# Side-chain replacements in a minibinder against an AMP-dependent synthetase/ligase domain

The target was an AMP-dependent synthetase/ligase domain-containing protein from Actinomycetota, and the sequence used may represent a single domain of it. The site was a largely hydrophobic surface of helices, strands and loops, with charged residues at its margins. A 79-residue minibinder faced it mainly with five β-strands. All structures and binding outcomes described here came from a prediction model, and none was measured.

Target sequence: MNDERRSMNVASIIEGHPPAATALISRGVITTYGELTAQVAALRGALNGLGIARGDRVALLCGNTLEFVVTYFACLGRGIVCVPLNPTAPAPELERELRVVSARAVVIAPSAVAGWTVSIARTCHHLLT

Starting binder: GIRRIVVFTFRRRRDGRYAYILMVIFFDDGDVVIILQDIETGRVNIIRRRNLSLDDVERRIANFSDDYEIQTIRFDFDD

This is the structural model for those sequences.
């Protein structure tokens, strides 16, 4: 794992690919790198608009793989600590985990169809009950 | 495109705090991107490899299981 190759830019992980190329297929829906890049940028803007800043912690409760990818990269690009939690864990465990993380926000991003849709809960105690 | 993402969370046994998040992205062409985030400092290291297997990653992180509780979250994508 410790290859002596140097770190690469966070943005280049997805922006270094042809925009029209398939980035991922989730539940039969194709998302290109161009579409993925646009969705990441939109979520990054939404997080910024909510005042979530570098060093803040965000918990990610998401079973959908596209929303996970978009959220994780949006956070990485802004220096936000994104901590994925198991959405199927019992509610008391999730509440405890949210306190341990000291999350500024909880991202529960629904599956996007054509456009990006994000639901962001602001409470550290927003739990599945 | 992306074939698989595996996320490992490292929770320090001594105090129960999250210390690291390791995200491994497997591309269908054999590229592997490894993102290590130090939660306490916010430092992010990103490394690219070719043809690294999930087994190789798991063997390497197993060396840390004495000090960390390691949880794994897997995402598989359609082809």
């Amino acid at each position: 794992m410790n290859d002596e190759r140097r770190s690469m830019n966070v943005a280049s992980i997805i922006e270094g690919h042809p925009p029209a190329a398939t980035a991922l297929i989730s539940r039969g829906v194709i998302t290109t790198y161009g579409e993925l890049t646009a969705q990441v940028a939109a979520l990054r803007g939404a997080l910024n608009g909510l005042g979530i800043a570098r060093g803040d912690r965000v918990a990610l409760l998401c079973g959908n793989t596209l929303e996970f990818v978009v959220t994780y990269f949006a956070c990485l690009g802004r220096g936000i600590v994104c901590v994925p939690l198991n959405p199927t864990a019992p509610a008391p465990e999730l509440e405890r985990e949210l306190r341990v993380v000291s999350a500024r926000a909880v991202v529960i991003a629904p599956s996007a169809v054509a456009g990006w849709t994000v639901s962001i809960a602001r409470t550290c105690h927003h739990l599945l009950t | 495109g992306i074939r698989r993402i595996v996320v490992f969370t490292f929770r320090r046994r001594r105090d129960g705090r999250y210390a690291y998040i390791l995200m491994v992205i497997f591309f269908d062409d054999g590229d592997v991107v490894i993102i290590l985030q130090d939660i306490e400092t916010g430092r992010v290291n990103i490394i690219r490899r070719r043809n690294l297997s999930l087994d190789d990653v798991e063997r390497r992180i197993a060396n840390f299981s004495d000090d960390y509780e390691i949880q794994t979250i897997r995402f598989d994508f359609d082809d």

Each step applied one or more replacements to the parent sequence, the best binder up to that point, and was compared with it.

## The sheet face and the N-terminus

In step 1, I46F left computed binding essentially unchanged. The isoleucine, on the binder's fourth strand, had rested against target M8, V10 and I13. Phenylalanine exchanged V10 for N9, suggesting that this patch accommodated either hydrophobic shape. The starting binder remained the parent sequence.

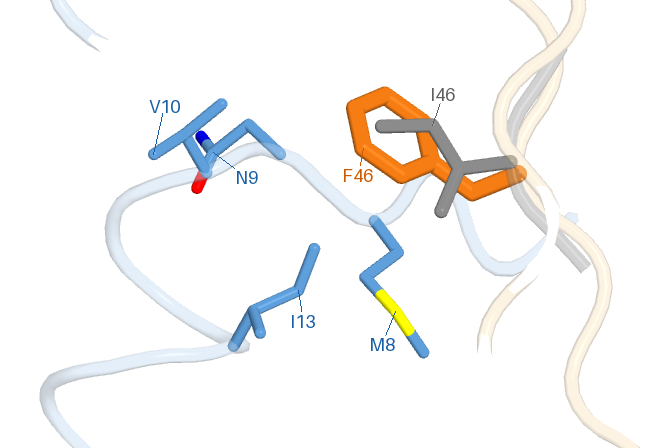
I46F beside target M8, N9, V10 and I13, with the old side chain in gray, the new in orange and target residues in blue. Here and below, any dashes link polar atoms that lie close in one sampled model; a bond that most other predictions lack is treated as absent in the text.

With G1M in step 2, computed binding went up. The binder's N-terminal glycine had only grazed target T22, A23 and Y33, whereas methionine lay against target T22 and I25. A flexible, nonpolar side chain probably covered surface that glycine could not reach. G1M was carried forward in the new parent sequence.

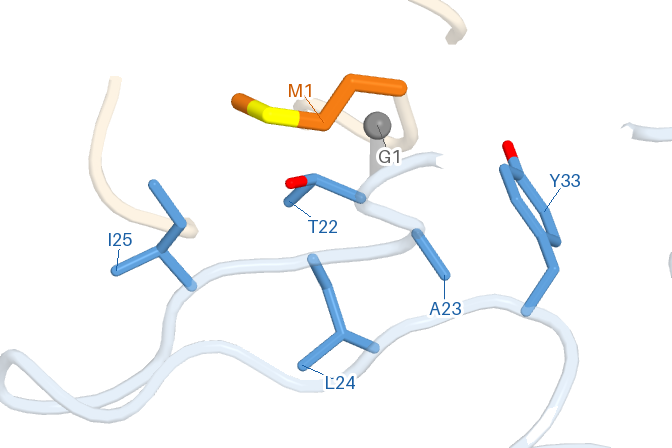
G1M with target T22, A23, L24, I25 and Y33.

Step 3, M23F/I35E/R74Q, was predicted to be severely damaging. On the binder's second strand, F23 added target F68 to the existing Y72 contact, while position 74 stayed off the interface. On the third strand, E35 gave up target I13 and sat against Y72 and L76. Burying a carboxylate among hydrophobic residues was a plausible cause, although it was not tested alone.

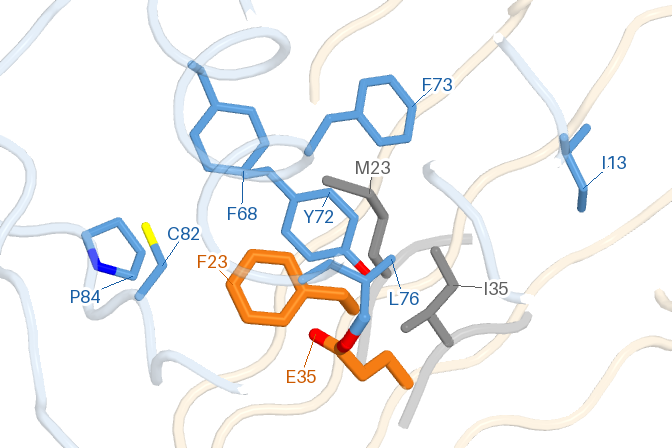
M23F and I35E with target I13, F68, Y72, F73 and L76.

## Around the target strand from V81 to P84

Y18I/I73S, in step 4, was computed to be unfavorable. Binder loop residue Y18 had spanned target V83, L85 and V101 and hydrogen-bonded to E97; isoleucine, shorter and lacking a hydroxyl, kept only V101. On the fifth strand, serine scarcely reached target P84, which I73 had covered. Either loss could have contributed.

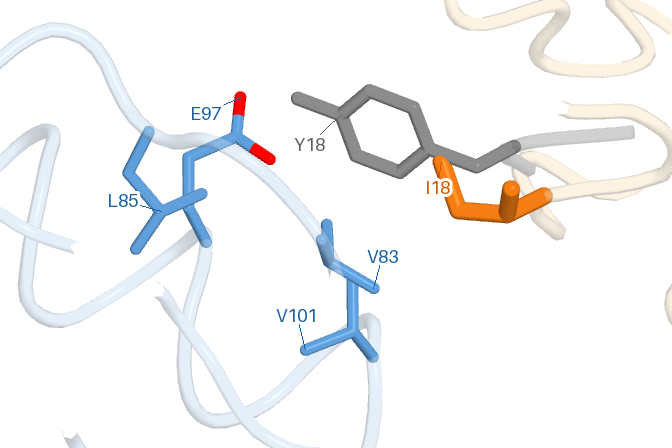
Y18I with target V83, L85, E97 and V101.

In step 5, I21L/F75Y was predicted to be tolerated, without displacing the parent sequence. Leucine on the binder's second strand kept target V83 and traded Y72 for P84. Tyrosine on the fifth strand met target T65 and F68 as phenylalanine had, so both conservative replacements appeared to preserve the nonpolar packing.

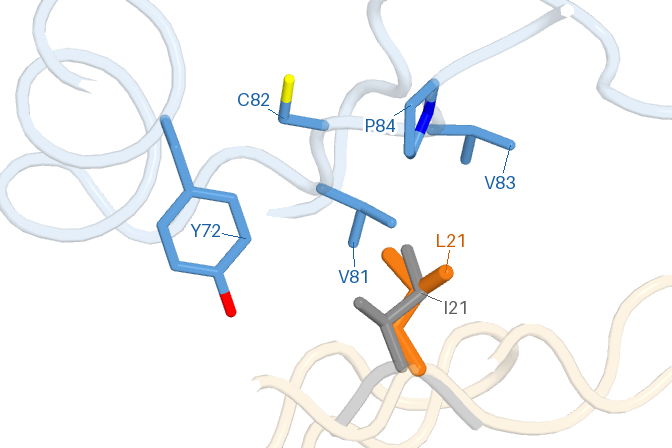
I21L with target Y72, V81, C82, V83 and P84.

I39V made no appreciable difference to computed binding in step 6 and was not adopted. The shorter binder loop residue still touched target V81, although its backbone hydrogen bond to target R57 was gone. That bond therefore seemed dispensable.

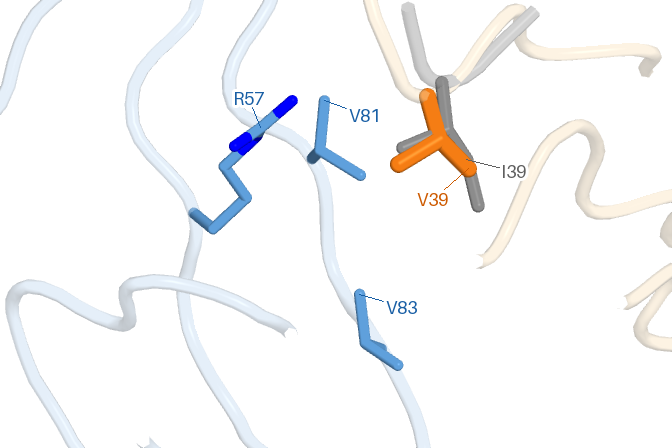
I39V with target R57, V81 and V83.

Step 7 introduced Y18L/Q37G/I39T, and computed binding went down. Binder L18 lost the hydrogen bond to target E97 and only skimmed V83, L85 and V101. Binder G37 and T39 both gave up packing against target V81. Thinner coverage of this region probably explained the decline, but the three effects could not be separated.

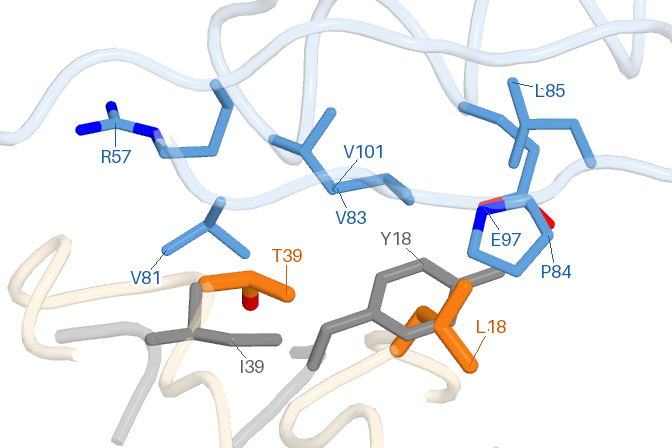
Y18L and I39T with target R57, V81, V83, L85, E97 and V101.

## The fifth strand and its neighbor

F77Y, in step 8, was predicted to be damaging. The binder's phenylalanine had lain against target L24, I25 and S26. Tyrosine kept L24 but shifted toward T65 and hydrogen-bonded to its backbone. The new bond apparently did not repay the altered packing and the cost of removing water from a hydroxyl.

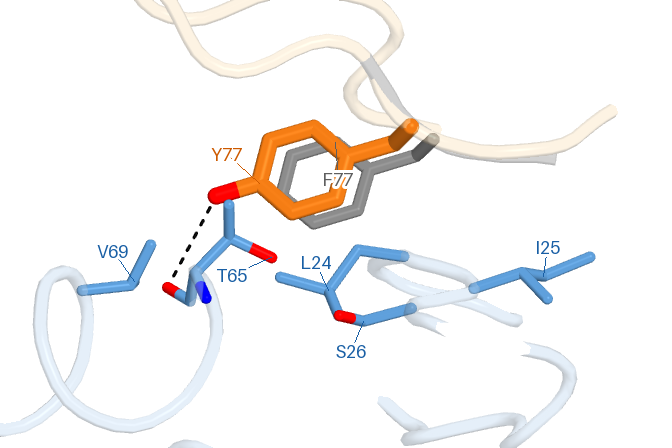
F77Y with target L24, I25, S26, T65 and V69.

Computed binding also fell with F75W in step 9. Tryptophan met the same target residues, T65 and F68, while binder Y18 lost target L85 and binder F27 lost target H17. Both losses had also occurred in the tolerated step 5, so the contacts offered no clear explanation. The indole may simply have been too bulky.

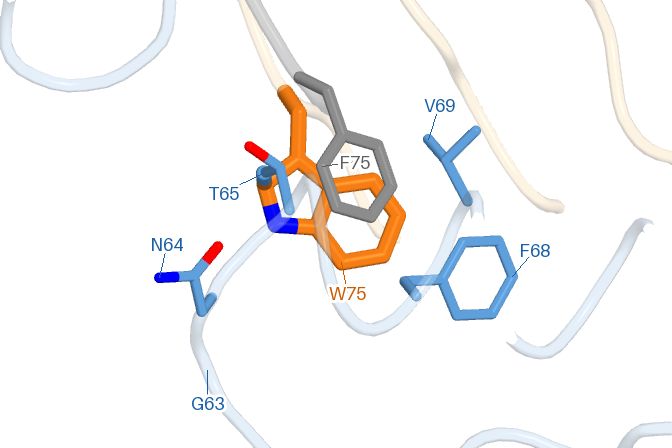
F75W with target G63, N64, T65, F68 and V69.

In step 10, I5A/R74L had little effect on computed binding, and the parent sequence was retained. On the binder's first strand, I5 had just brushed target V69, and alanine just brushed F68. Position 74 had no stable target contact as either residue, so there was probably little to lose.

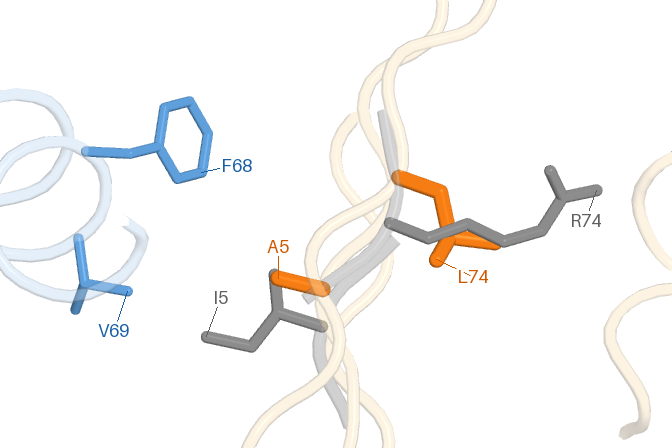
I5A and R74L with target F68 and V69.

## The central strands and adjoining loops

The I25V/R48H pair of step 11 was computed to be unfavorable. Binder I25, on the second strand, had packed against target F73, which the shorter valine no longer reached. Position 48 was marginal before and after, lying near target M8. The missing F73 contact was thus the likelier cause.

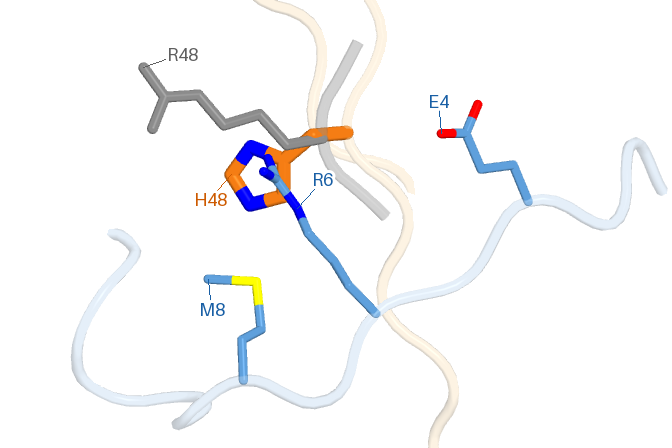
R48H with target E4, R6 and M8.

For R11Q/M23F/I35W in step 12, computed binding decreased. Binder R11, on the first strand, had formed a salt bridge with target E97 despite the like-charged R96 nearby; neutral glutamine made no lasting contact. Binder F23 kept target Y72, and W35 added target M8 to I13 and L76. The lost salt bridge or crowding by two larger rings could have been responsible.

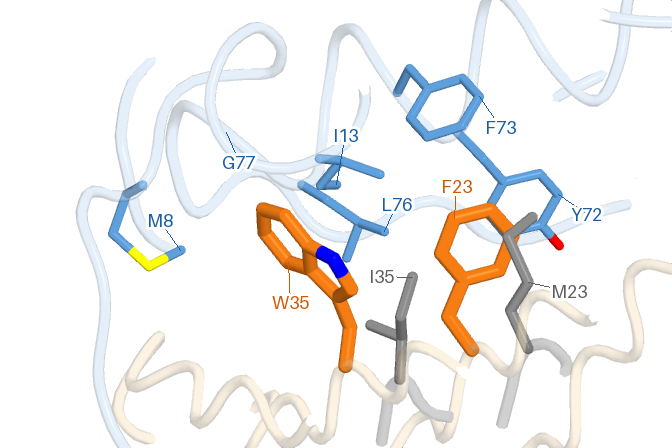
I35W and M23F with target M8, I13, Y72, F73 and L76.

Step 13, Q37Y/I39A/I46F, sent computed binding sharply down. Binder Y37 still met target V81, but A39 did not, and F46 kept target M8 and I13 while losing N9 and V10. Because I46F alone had been tolerated in the starting binder, suspicion fell on the bulkier residue 37, the truncated residue 39, or the combination.

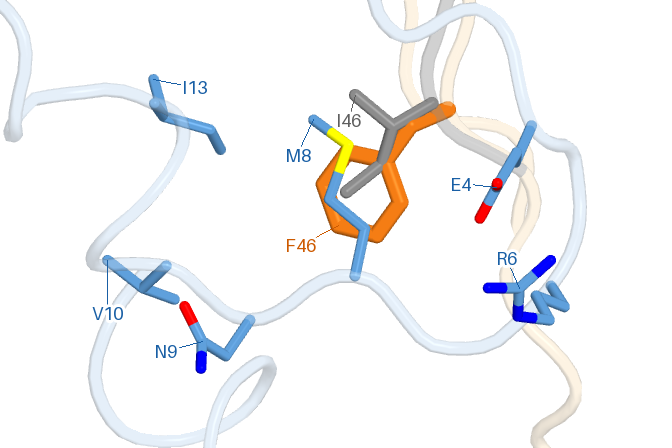
I46F with target M8, N9, V10 and I13.

In step 14, I39V/I73H was predicted to be advantageous. Binder V39 packed against target R57 and V81, and histidine took over the isoleucine's contact with target P84. Elsewhere, binder V7 gained target P84 and binder F77 gained target V69. Since I39V alone had been neutral, the gain probably required the histidine, whose flat ring may suit the proline. Both replacements entered the parent sequence.

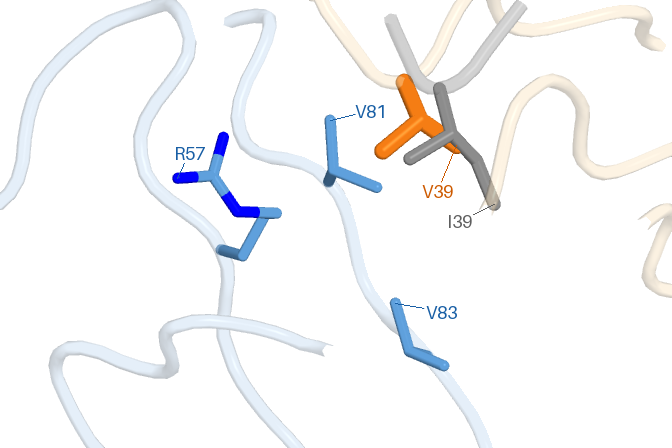
I39V with target R57, V81 and V83.

## The periphery and the middle of the sheet

V44P/D55E, in step 15, was predicted to be tolerated but was not kept. On the binder's fourth strand, V44 had been in slight contact with target V10 and L76, and proline settled against L76. Position 55, in the binder's helix, stayed clear of the target, consistent with the neutral result.

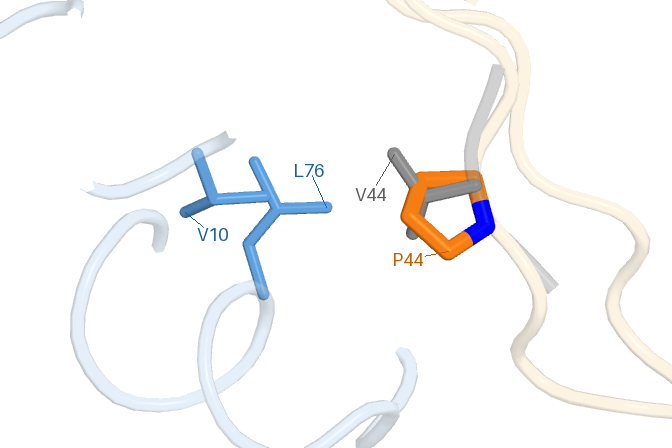
V44P with target V10 and L76.

Step 16 tested R43E, which left computed binding about level and the parent sequence in place. Neither side chain at this fourth-strand position engaged the target, which presumably made the charge reversal harmless.

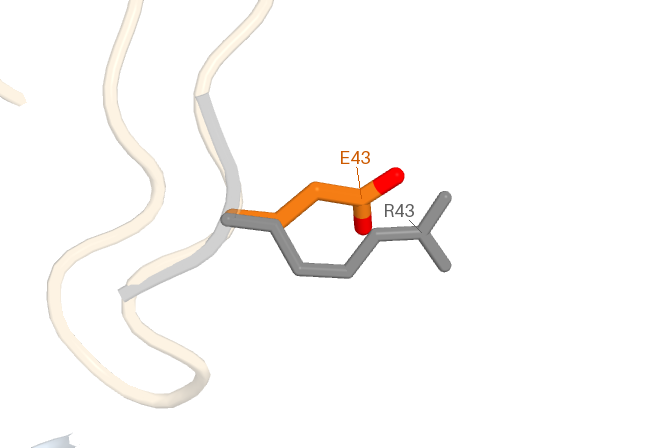
R43E, with no target residue close enough to be drawn.

In step 17, R43E/R74N/F75L was computed to be neutral and was likewise set aside. Binder positions 43 and 74 remained out of contact. Leucine at 75 touched target T65 and F68, where this parent's phenylalanine had touched only F68, suggesting that an aromatic ring was not essential.

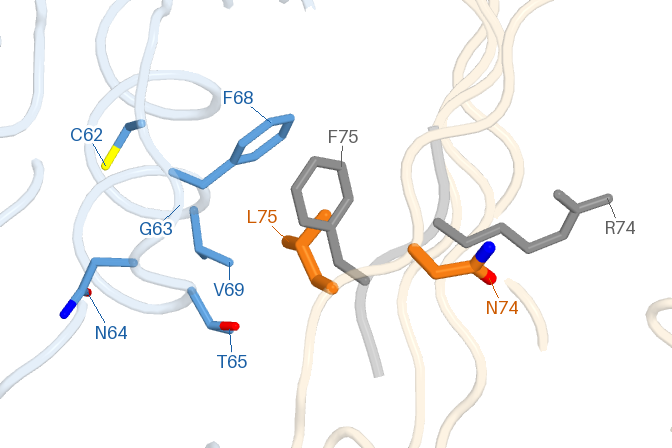
F75L and R74N with target C62, G63, N64, T65, F68 and V69.

I34Q/V44P/F75L was computed to be favorable in step 18 and became the parent sequence. Binder position 34 made no stable target contact, P44 was as marginal as the valine, and L75 again met target T65 and F68. Binder M23 and I35 both gained target F73, hinting at closer seating of the sheet. V44P and F75L had each appeared in neutral steps, and no single replacement could be credited.

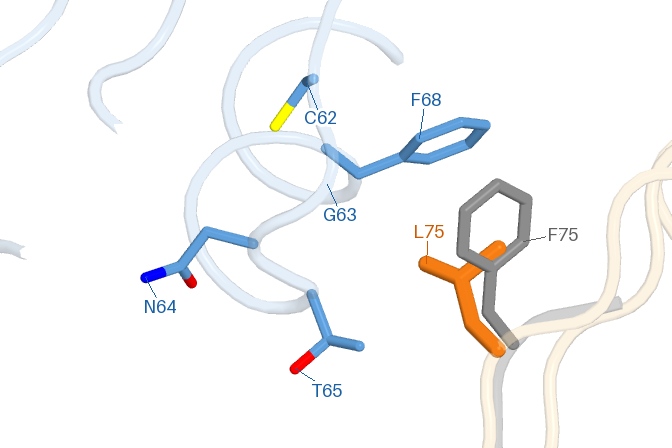
F75L with target C62, G63, N64, T65 and F68.

With I25T in step 19, computed binding dropped. Threonine lost the isoleucine's contact with target F73, and binder I35 also came away from that residue. Together with the valine in step 11, this suggested that the position needed a nonpolar side chain long enough to reach the ring.

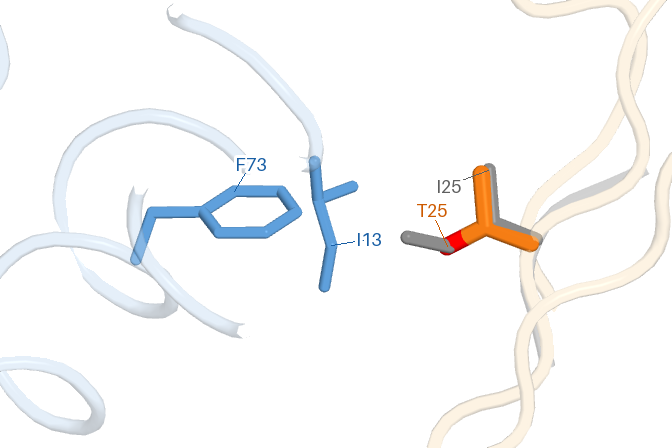
I25T with target I13 and F73.

## The interface as a whole

The best design was that of step 18, which carried G1M/I34Q/I39V/V44P/I73H/F75L. Its predicted binding was far better than that of the starting binder, and its interface was modelled with confidence.

Final binder: MIRRIVVFTFRRRRDGRYAYILMVIFFDDGDVVQILQDVETGRPNIIRRRNLSLDDVERRIANFSDDYEIQTHRLDFDD

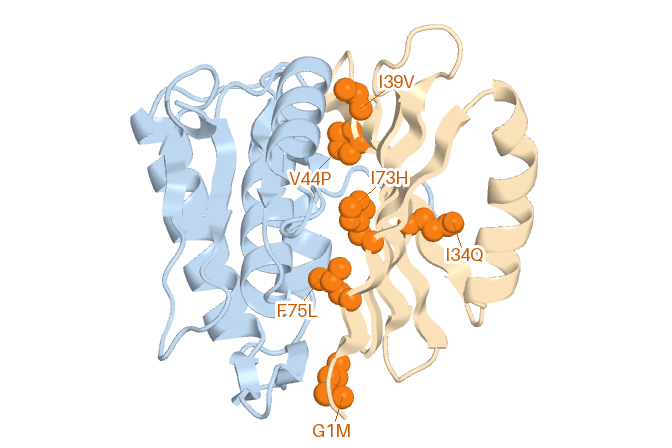
The final complex, with the target in pale blue, the binder in pale orange and side chains that differ from the start as orange spheres.

The predictions favored a broad hydrophobic face of mostly medium-sized side chains. Binder V7, I21, M23, I25, I35 and I46 together covered target I13, F68, Y72, F73, L76 and V83. At one edge, binder I2 and D78 made backbone hydrogen bonds with target A23 and I25, flanked by methionine at binder position 1 and phenylalanine at 77. Leucine or phenylalanine suited position 75, against target F68.

Polar groups were favored where they had partners. Binder R11 and Y18 both engaged target E97, while Q37 and H73 hydrogen-bonded to the backbones of target I80 and P84 in the final model. Valine or isoleucine at binder position 39 covered target V81, and positions 43, 55 and 74 appeared permissive.

The predictions argued against threonine at binder position 25, tryptophan at 75 and tyrosine at 77. Less certainly, because these were tested only in combination, they also disfavored shortening residue 25, removing the partners of target E97, uncovering target V81 or P84, and placing a charge or extra bulk at binder positions 23 and 35 in the hydrophobic center.